Client: The target is a tetratricopeptide repeat-containing protein from Balneolaceae.

Target sequence: MSSRISTLAQKVKDHPDDSFYKFALALEMLKIGETSKARVLFEAIRNSDPDYVGVYYHLAKLYEGLDENKKALDTYKEGIKVAEAQNDNHTKSELSGALLNLEIEMDEQS

Starting minibinder: SLIEEFKRALKENLVEARDILREFAENGPPSYADYRELEDALLNVPVDEDNEEDDEALSEMFDLMAEAIRELLRQ

Predicted structure:
């Protein structure tokens, strides 16, 4: 286990209400192929801190990779609403682009 | 820019990177998108095994990032 992963895991334990540490640990889990652990962490953030706008892009991309496209679509749409409420146009645009791409891919598969 | 100086410092001197991150947060909160760029750089910094000073600086930067993002999203 890398020093970074060990540090982040300890910070998640010490600061369970702070979504950044879970978010950072989830990204580390993705880098080492631990998709199930990343999913647990991202879903924990979405459930406890739905205003943590950074979670939606990564969770939706994770769902796409798992071929759970309905969940991916719903996650993008939720993130767009959160970004809009925060006046975060950059994040809204990024999520909207990803949503459109997924919708196109789903139509092409039908 | 401070973002580019931060990315350079992450490769060369994590203590300097920490100081740059603190300055960025103190100059007024940019958008979450700006912090995402810094976050991505921080989370991709090469691991330097058995360097206690680097481990401490990295831990401090995680704390600075957590506080900055929490404040930004709290509005």
């Amino acid at each position: 286990m890398s020093s970074r992963i060990s540090t982040l895991a300890q910070k998640v334990k010490d600061h369970p209400d702070d979504s950044f540490y879970k978010f950072a640990l989830a990204l580390e889990m993705l880098k080492i192929g631990e998709t199930s652990k990343a999913r647990v962490l991202f879903e924990a953030i979405r459930n406890s801190d739905p205003d943590y706008v950074g979670v939606y892009y990564h969770l939706a991309k994770l769902y796409e990779g798992l071929d759970e496209n309905k969940k991916a679509l719903d996650t993008y749409k939720e993130g767009i609403k959160v970004a809009e409420a925060q006046n975060d146009n950059h994040t809204k645009s990024e999520l909207s682009g990803a949503l459109l791409n997924l919708e196109i891919e789903m139509d092409e598969q039908s | 820019s401070l973002i580019e100086e931060f990315k350079r410092a992450l490769k060369e001197n994590l203590v300097e990177a920490r100081d740059i991150l603190r300055e960025f947060a103190e100059n007024g909160p940019p958008s979450y998108a700006d912090y995402r760029e810094l976050e991505d750089a921080l989370l991709n910094v090469p691991v330097d095994e058995d360097n206690e000073e680097d481990d401490e600086a990295l831990s401090e930067m995680f704390d600075l990032m957590a506080e900055a993002i929490r404040e930004l999203l709290r509005q």

Consultant: Every structure and binding outcome here is predicted from models of the complex, not measured.

Client: The first trial combines L42P, L43V and V45L. With the starting binder as the reference, is that better, worse or a tie?

Consultant: Far worse, by prediction. In the reference, the backbones of binder Leu43 and Val45 hydrogen-bond to target Arg4, and Leu43 also contacts target Ala24 and Lys31. The variant cannot be placed reliably, so its contacts are unknown. Proline may disrupt the binder's third helix, but no mutation can be blamed individually.

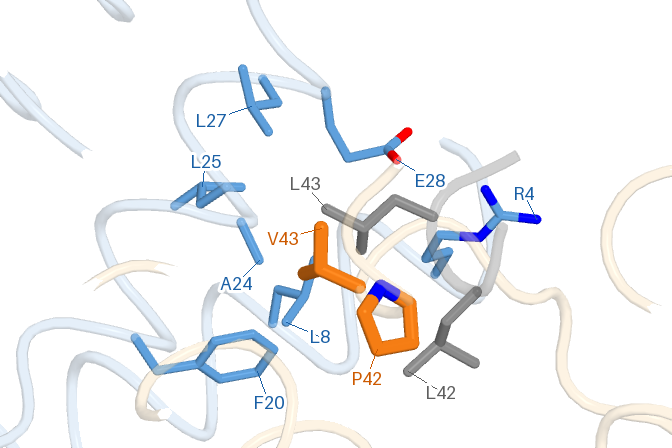
L43V and L42P overlaid on the starting pose near target Arg4, Ala24 and Leu27, with old side chains gray, new ones orange and target residues blue. Only one of the repeated predictions is pictured each time, with dashes for its possible hydrogen bonds; the text counts only contacts that most of the models share.

Client: Would D55M bind more weakly than the reference, or more strongly?

Consultant: Much more strongly, the predictions say, and it becomes the reference. Asp55, in the binder's fourth helix, hydrogen-bonds to target Ser3, whereas methionine rests against it. Binder Glu49 also gains contact with that serine and a hydrogen bond to the backbone of target Arg4. Removing a negative charge may let the loop carrying Glu49 settle closer.

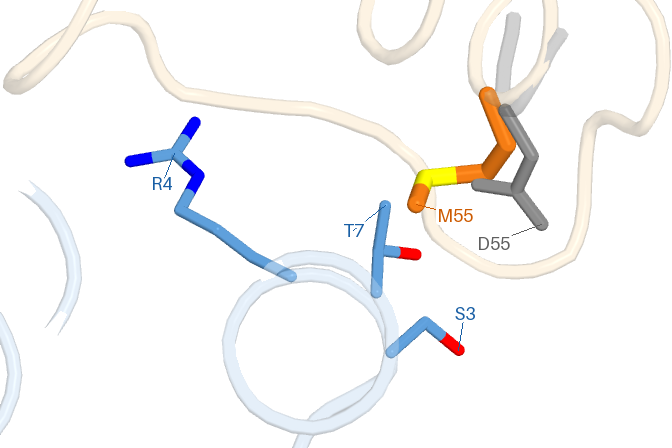
D55M beside target Ser3, Arg4 and Thr7.

Client: Would F62Y tighten or loosen the grip?

Consultant: Neither is expected, so Phe62 stays. Both rings lie against target Thr7, Leu8, Lys11 and Phe20. Tyrosine adds a hydrogen bond to target Arg4, with no evident benefit.

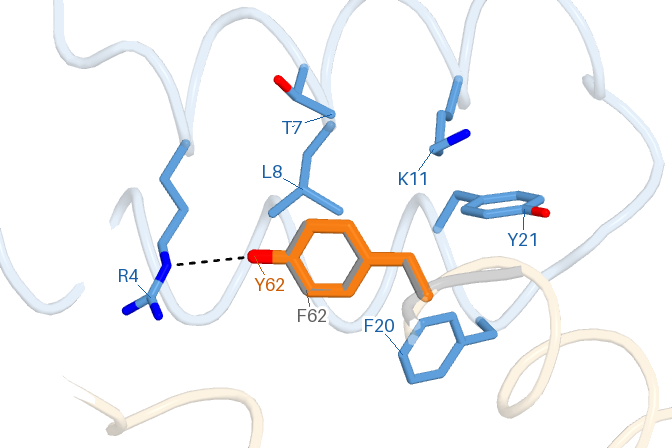
F62Y among target Arg4, Thr7, Leu8, Lys11 and Phe20.

Client: How would you tag M55E: better, worse or tie?

Consultant: Far worse in the predictions, so Met55 stays. Glutamate hydrogen-bonds to target Ser3, as aspartate does, and binder Glu49 loses its bond to the backbone of target Arg4. Both acids fare poorly, which suggests that an uncharged packing group suits this spot better.

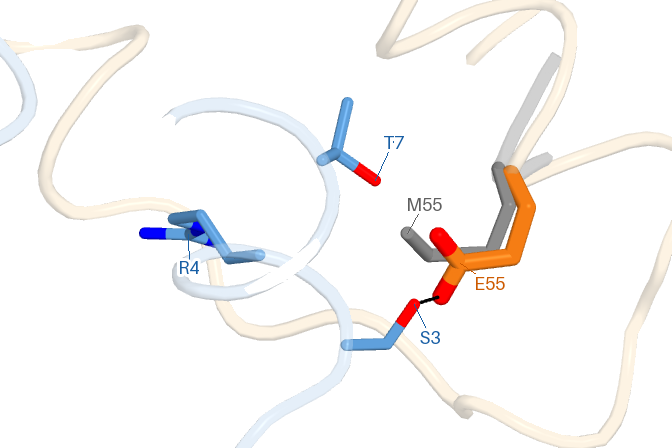
M55E next to target Ser3, Arg4 and Thr7.

Client: Would F24I, F62Y and L73R together bind more weakly or more strongly?

Consultant: More strongly, by prediction, and all three enter the reference. Binder position 24, in the second helix, has no lasting target contact either way. Binder Tyr62 hydrogen-bonds to target Arg4, while Arg73 keeps leucine's contact with target Tyr52 and adds a salt bridge to target Asp49. Binder Leu42, Glu49 and Met55 gain contacts with target Arg4, though Tyr32, Ala33 and Asn44 lose contacts elsewhere. Since F62Y alone ties, the gain may come from the other mutations or the combination.

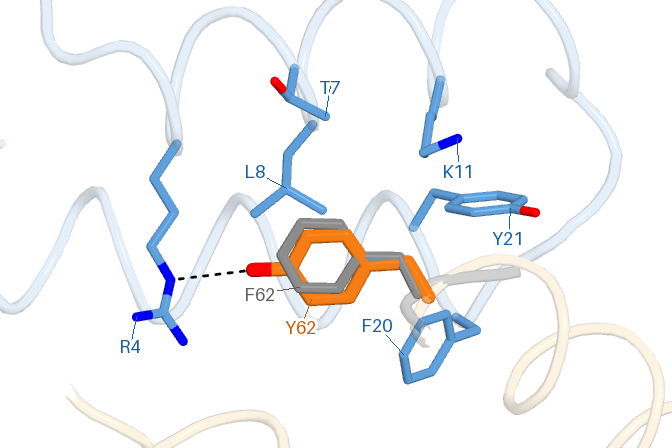
F62Y with target Arg4, Leu8, Lys11 and Phe20.

Client: Does R73A tighten the hold or loosen it?

Consultant: Likely neither, as modelled, and the reference keeps Arg73. Alanine gives up the salt bridge to target Asp49 and the contact with target Tyr52. Binder Ile69 now touches that tyrosine, perhaps compensating, so the arginine appears dispensable.

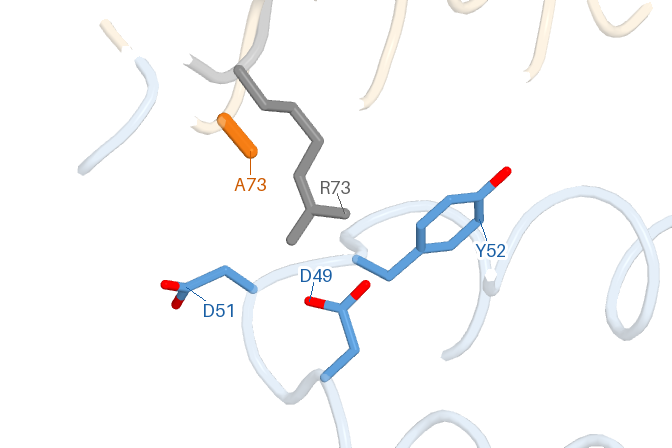
R73A near target Asp49, Asp51 and Tyr52.

Client: Is D63N better, worse or a tie?

Consultant: A predicted tie, so Asp63 stays. This fourth-helix aspartate forms a salt bridge with target Lys11 and a hydrogen bond with target Tyr21. Asparagine hydrogen-bonds to both, suggesting that a neutral polar group of similar size is enough.

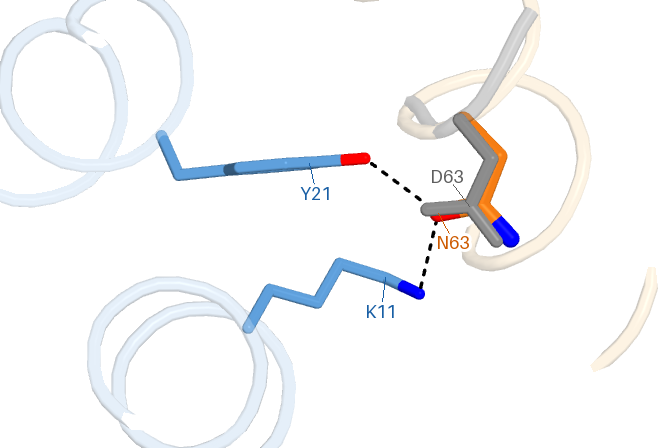
D63N facing target Lys11 and Tyr21.

Client: The next trial combines V45F, D63R and R73G. Weaker binding or stronger?

Consultant: Weaker is the prediction, and none is kept. Binder Phe45 retains the backbone bond to target Arg4 and adds packing there, but binder Leu42 and Leu43 lose their bonds to it. Binder Arg63 only grazes target Lys11 and Tyr21, and Gly73 lets go of target Asp49 and Tyr52. The lysine may repel the new arginine, and glycine may destabilize the helix, but this trial cannot separate the causes.

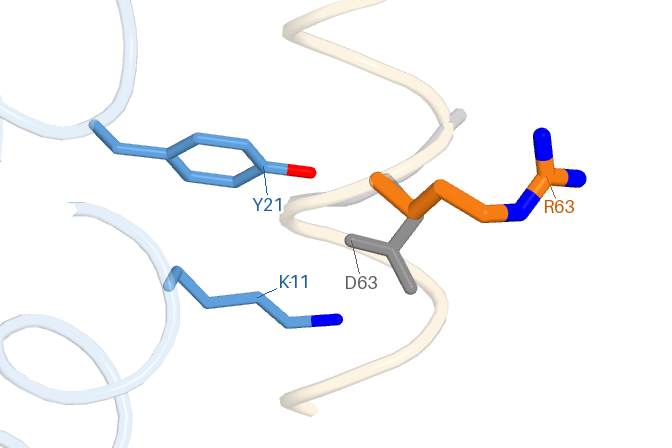
D63R beside target Lys11 and Tyr21.

Client: Would Y62E make the grip tighter or looser?

Consultant: Looser, as computed, so Tyr62 stays. Glutamate forms salt bridges with target Arg4 and Lys11, replacing tyrosine's hydrogen bond and packing there, and still touches target Leu8 and Phe20. The charges match, but a carboxylate is probably a poor substitute for a ring against those hydrophobic residues.

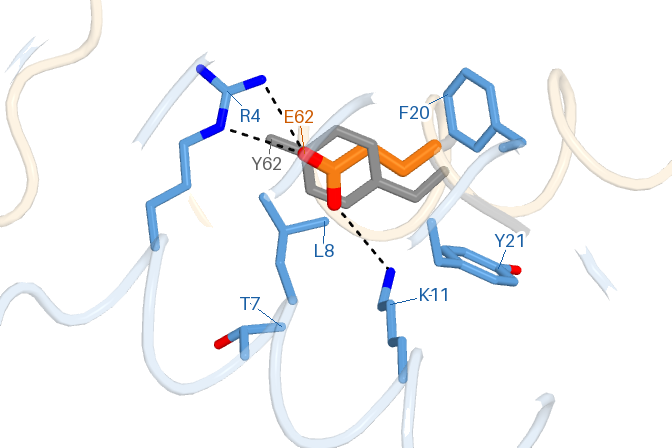
Y62E among target Arg4, Leu8, Lys11 and Phe20.

Client: Which tag fits I69Y: better, worse or tie?

Consultant: Better, by prediction, making it the new reference. Ile69, in the binder's fourth helix, touches target Phe20. Tyrosine instead lies against target Asp49 and Tyr52 and hydrogen-bonds to the aspartate. Binder Tyr35 also gains a hydrogen bond to target Tyr52, although some contacts with target Arg4 disappear. A longer side chain with a ring and a hydroxyl seems to suit this aromatic and acidic patch.

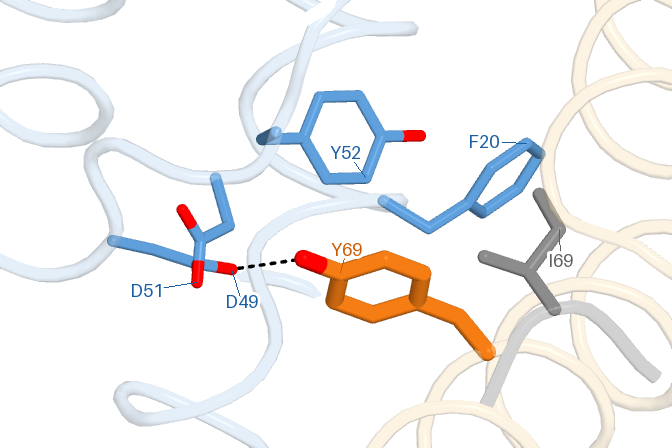
I69Y with target Phe20, Asp49, Asp51 and Tyr52.

Client: Would Y62R bind more weakly than that reference, or more strongly?

Consultant: More weakly, the models suggest, so it is not kept. Arginine preserves tyrosine's contacts with target Leu8 and Phe20 and forms a salt bridge with target Glu28, but puts a positive charge near target Arg4. Binder Val45 also loses its backbone bond to that residue. Repulsion and loss of the ring may both contribute.

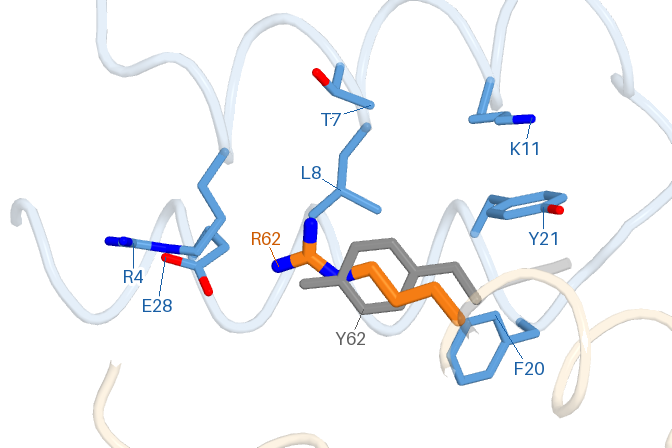
Y62R near target Arg4, Leu8, Phe20 and Glu28.

Client: Does Y32F tighten or loosen the grip?

Consultant: Neither, in the predictions, and Tyr32 stays. Either ring at this third-helix position rests against target Gln86, so the hydroxyl appears to add little.

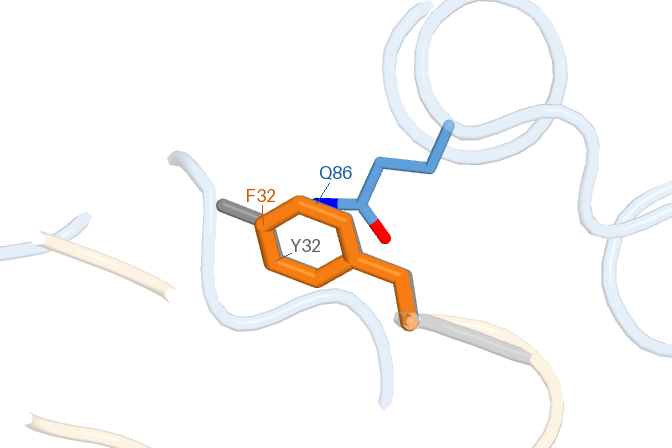
Y32F beside target Gln86.

Client: Better, worse or a tie for P46Y?

Consultant: A computed tie, leaving the reference unchanged. Pro46, in a binder loop, only brushes target Arg4, and tyrosine finds no consistent partner. The position seems peripheral to the interface.

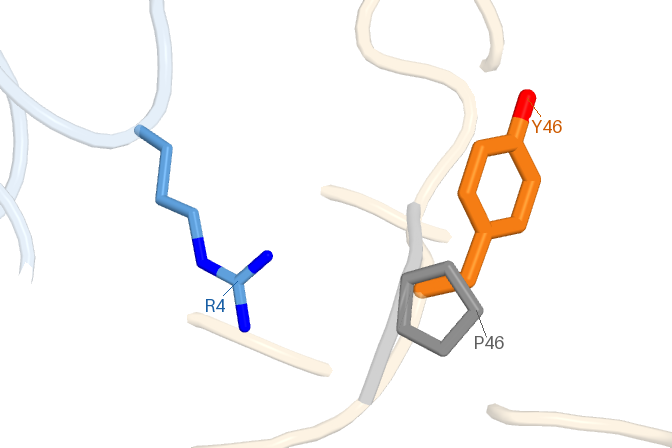
P46Y near target Arg4.

Client: Would Y35G weaken binding or strengthen it?

Consultant: It is predicted to weaken it, so Tyr35 stays. From the binder's third helix, this tyrosine both presses against target Tyr52 and hydrogen-bonds to it. Glycine does neither, and binder Tyr69 also loses its bond to target Asp49. The ring may organize neighboring contacts, and glycine may make the helix less stable too.

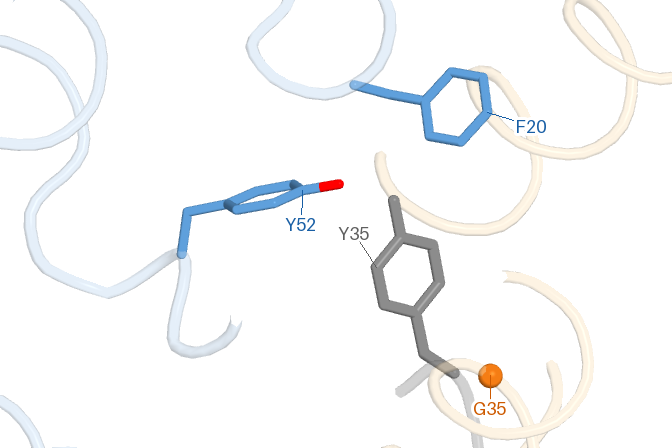
Y35G with target Phe20 and Tyr52.

Client: Is the hold tighter or looser with R70E?

Consultant: About the same, as modelled, and Arg70 stays. The mutation replaces a salt bridge to target Asp18 with two negative charges close together, and binder Arg73 loses its bridge to target Asp51. The contacts do not explain why this is tolerated.

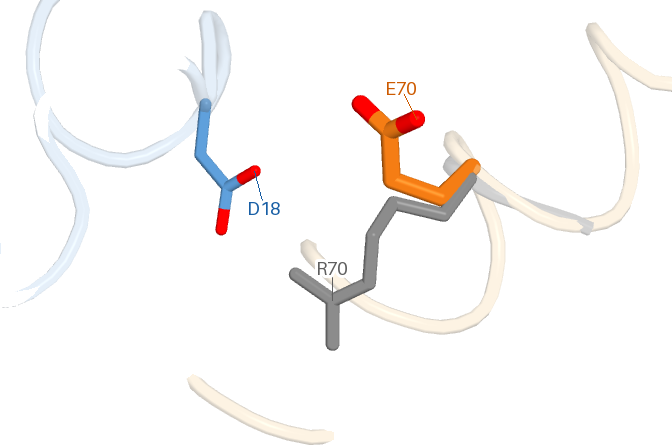
R70E next to target Asp18.

Client: Does Y62V rate as better, worse or a tie?

Consultant: Worse, by prediction, so the reference stands. Valine touches target Leu8, Lys11 and Phe20, as tyrosine does, plus target Tyr21, so the contacts alone do not account for it. A small, branched side chain may fill the space less fully and suit the helix less well.

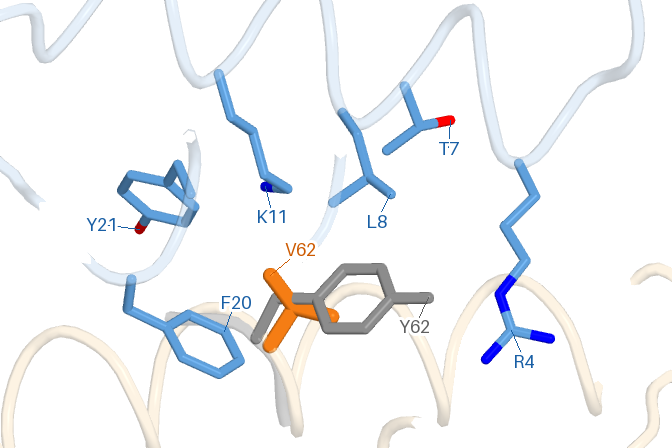
Y62V among target Leu8, Lys11, Phe20 and Tyr21.

Client: Would E39M bind more weakly or more strongly?

Consultant: Much more weakly, according to the predictions, so Glu39 stays. From the binder's third helix, glutamate lies against target Phe23 and Tyr52 and hydrogen-bonds to the latter. Methionine touches target Phe20 and Phe23 but leaves Tyr52, while binder Ala33, Arg36 and Arg73 also lose contacts. The polar tip may help position the helix in a way that hydrophobic packing cannot.

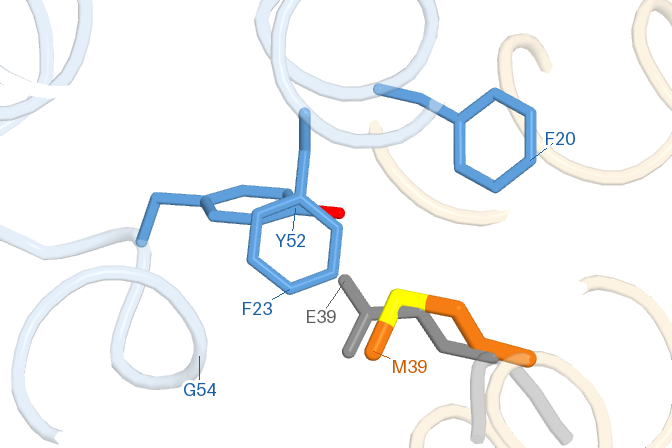
E39M near target Phe20, Phe23 and Tyr52.

Client: Which design ranks best overall?

Consultant: The one carrying F24I, D55M, F62Y, I69Y and L73R, which is predicted to bind far better than the starting binder.

Its sequence: SLIEEFKRALKENLVEARDILREIAENGPPSYADYRELEDALLNVPVDEDNEEDMEALSEMYDLMAEAYRELRRQ

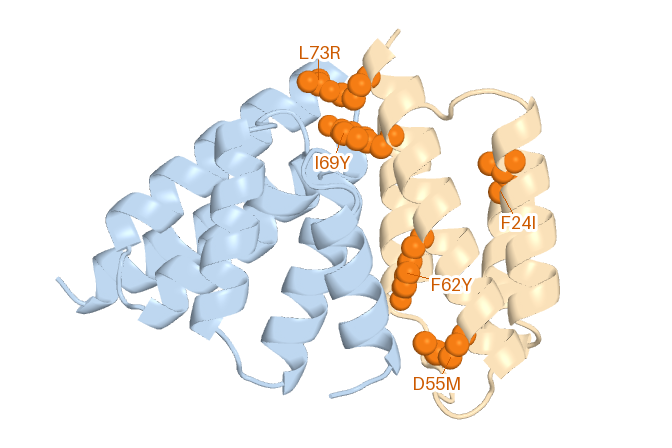
The whole final complex, with the target pale blue, the binder pale orange and side chains that differ from the start as orange spheres.

Client: What does this target want from a binder?

Consultant: The predictions favor methionine over an acid at binder position 55, beside target Ser3 and Arg4. At position 62 they favor an aromatic ring, phenylalanine or tyrosine, against target Leu8, Lys11 and Phe20. Around target Tyr52 and Asp49, they favor side chains that both pack and hydrogen-bond: binder Tyr35, Glu39 and Tyr69.

Binder position 63 accepts aspartate or asparagine opposite target Lys11 and Tyr21. Positions 32, 46, 70 and 73 tolerate the single mutations tried, even where a salt bridge is lost.

The predictions argue against acids at 55, charged or small side chains at 62, glycine at 35 and methionine at 39. They also disfavor L42P with L43V and V45L, and V45F with D63R and R73G, though only as combinations.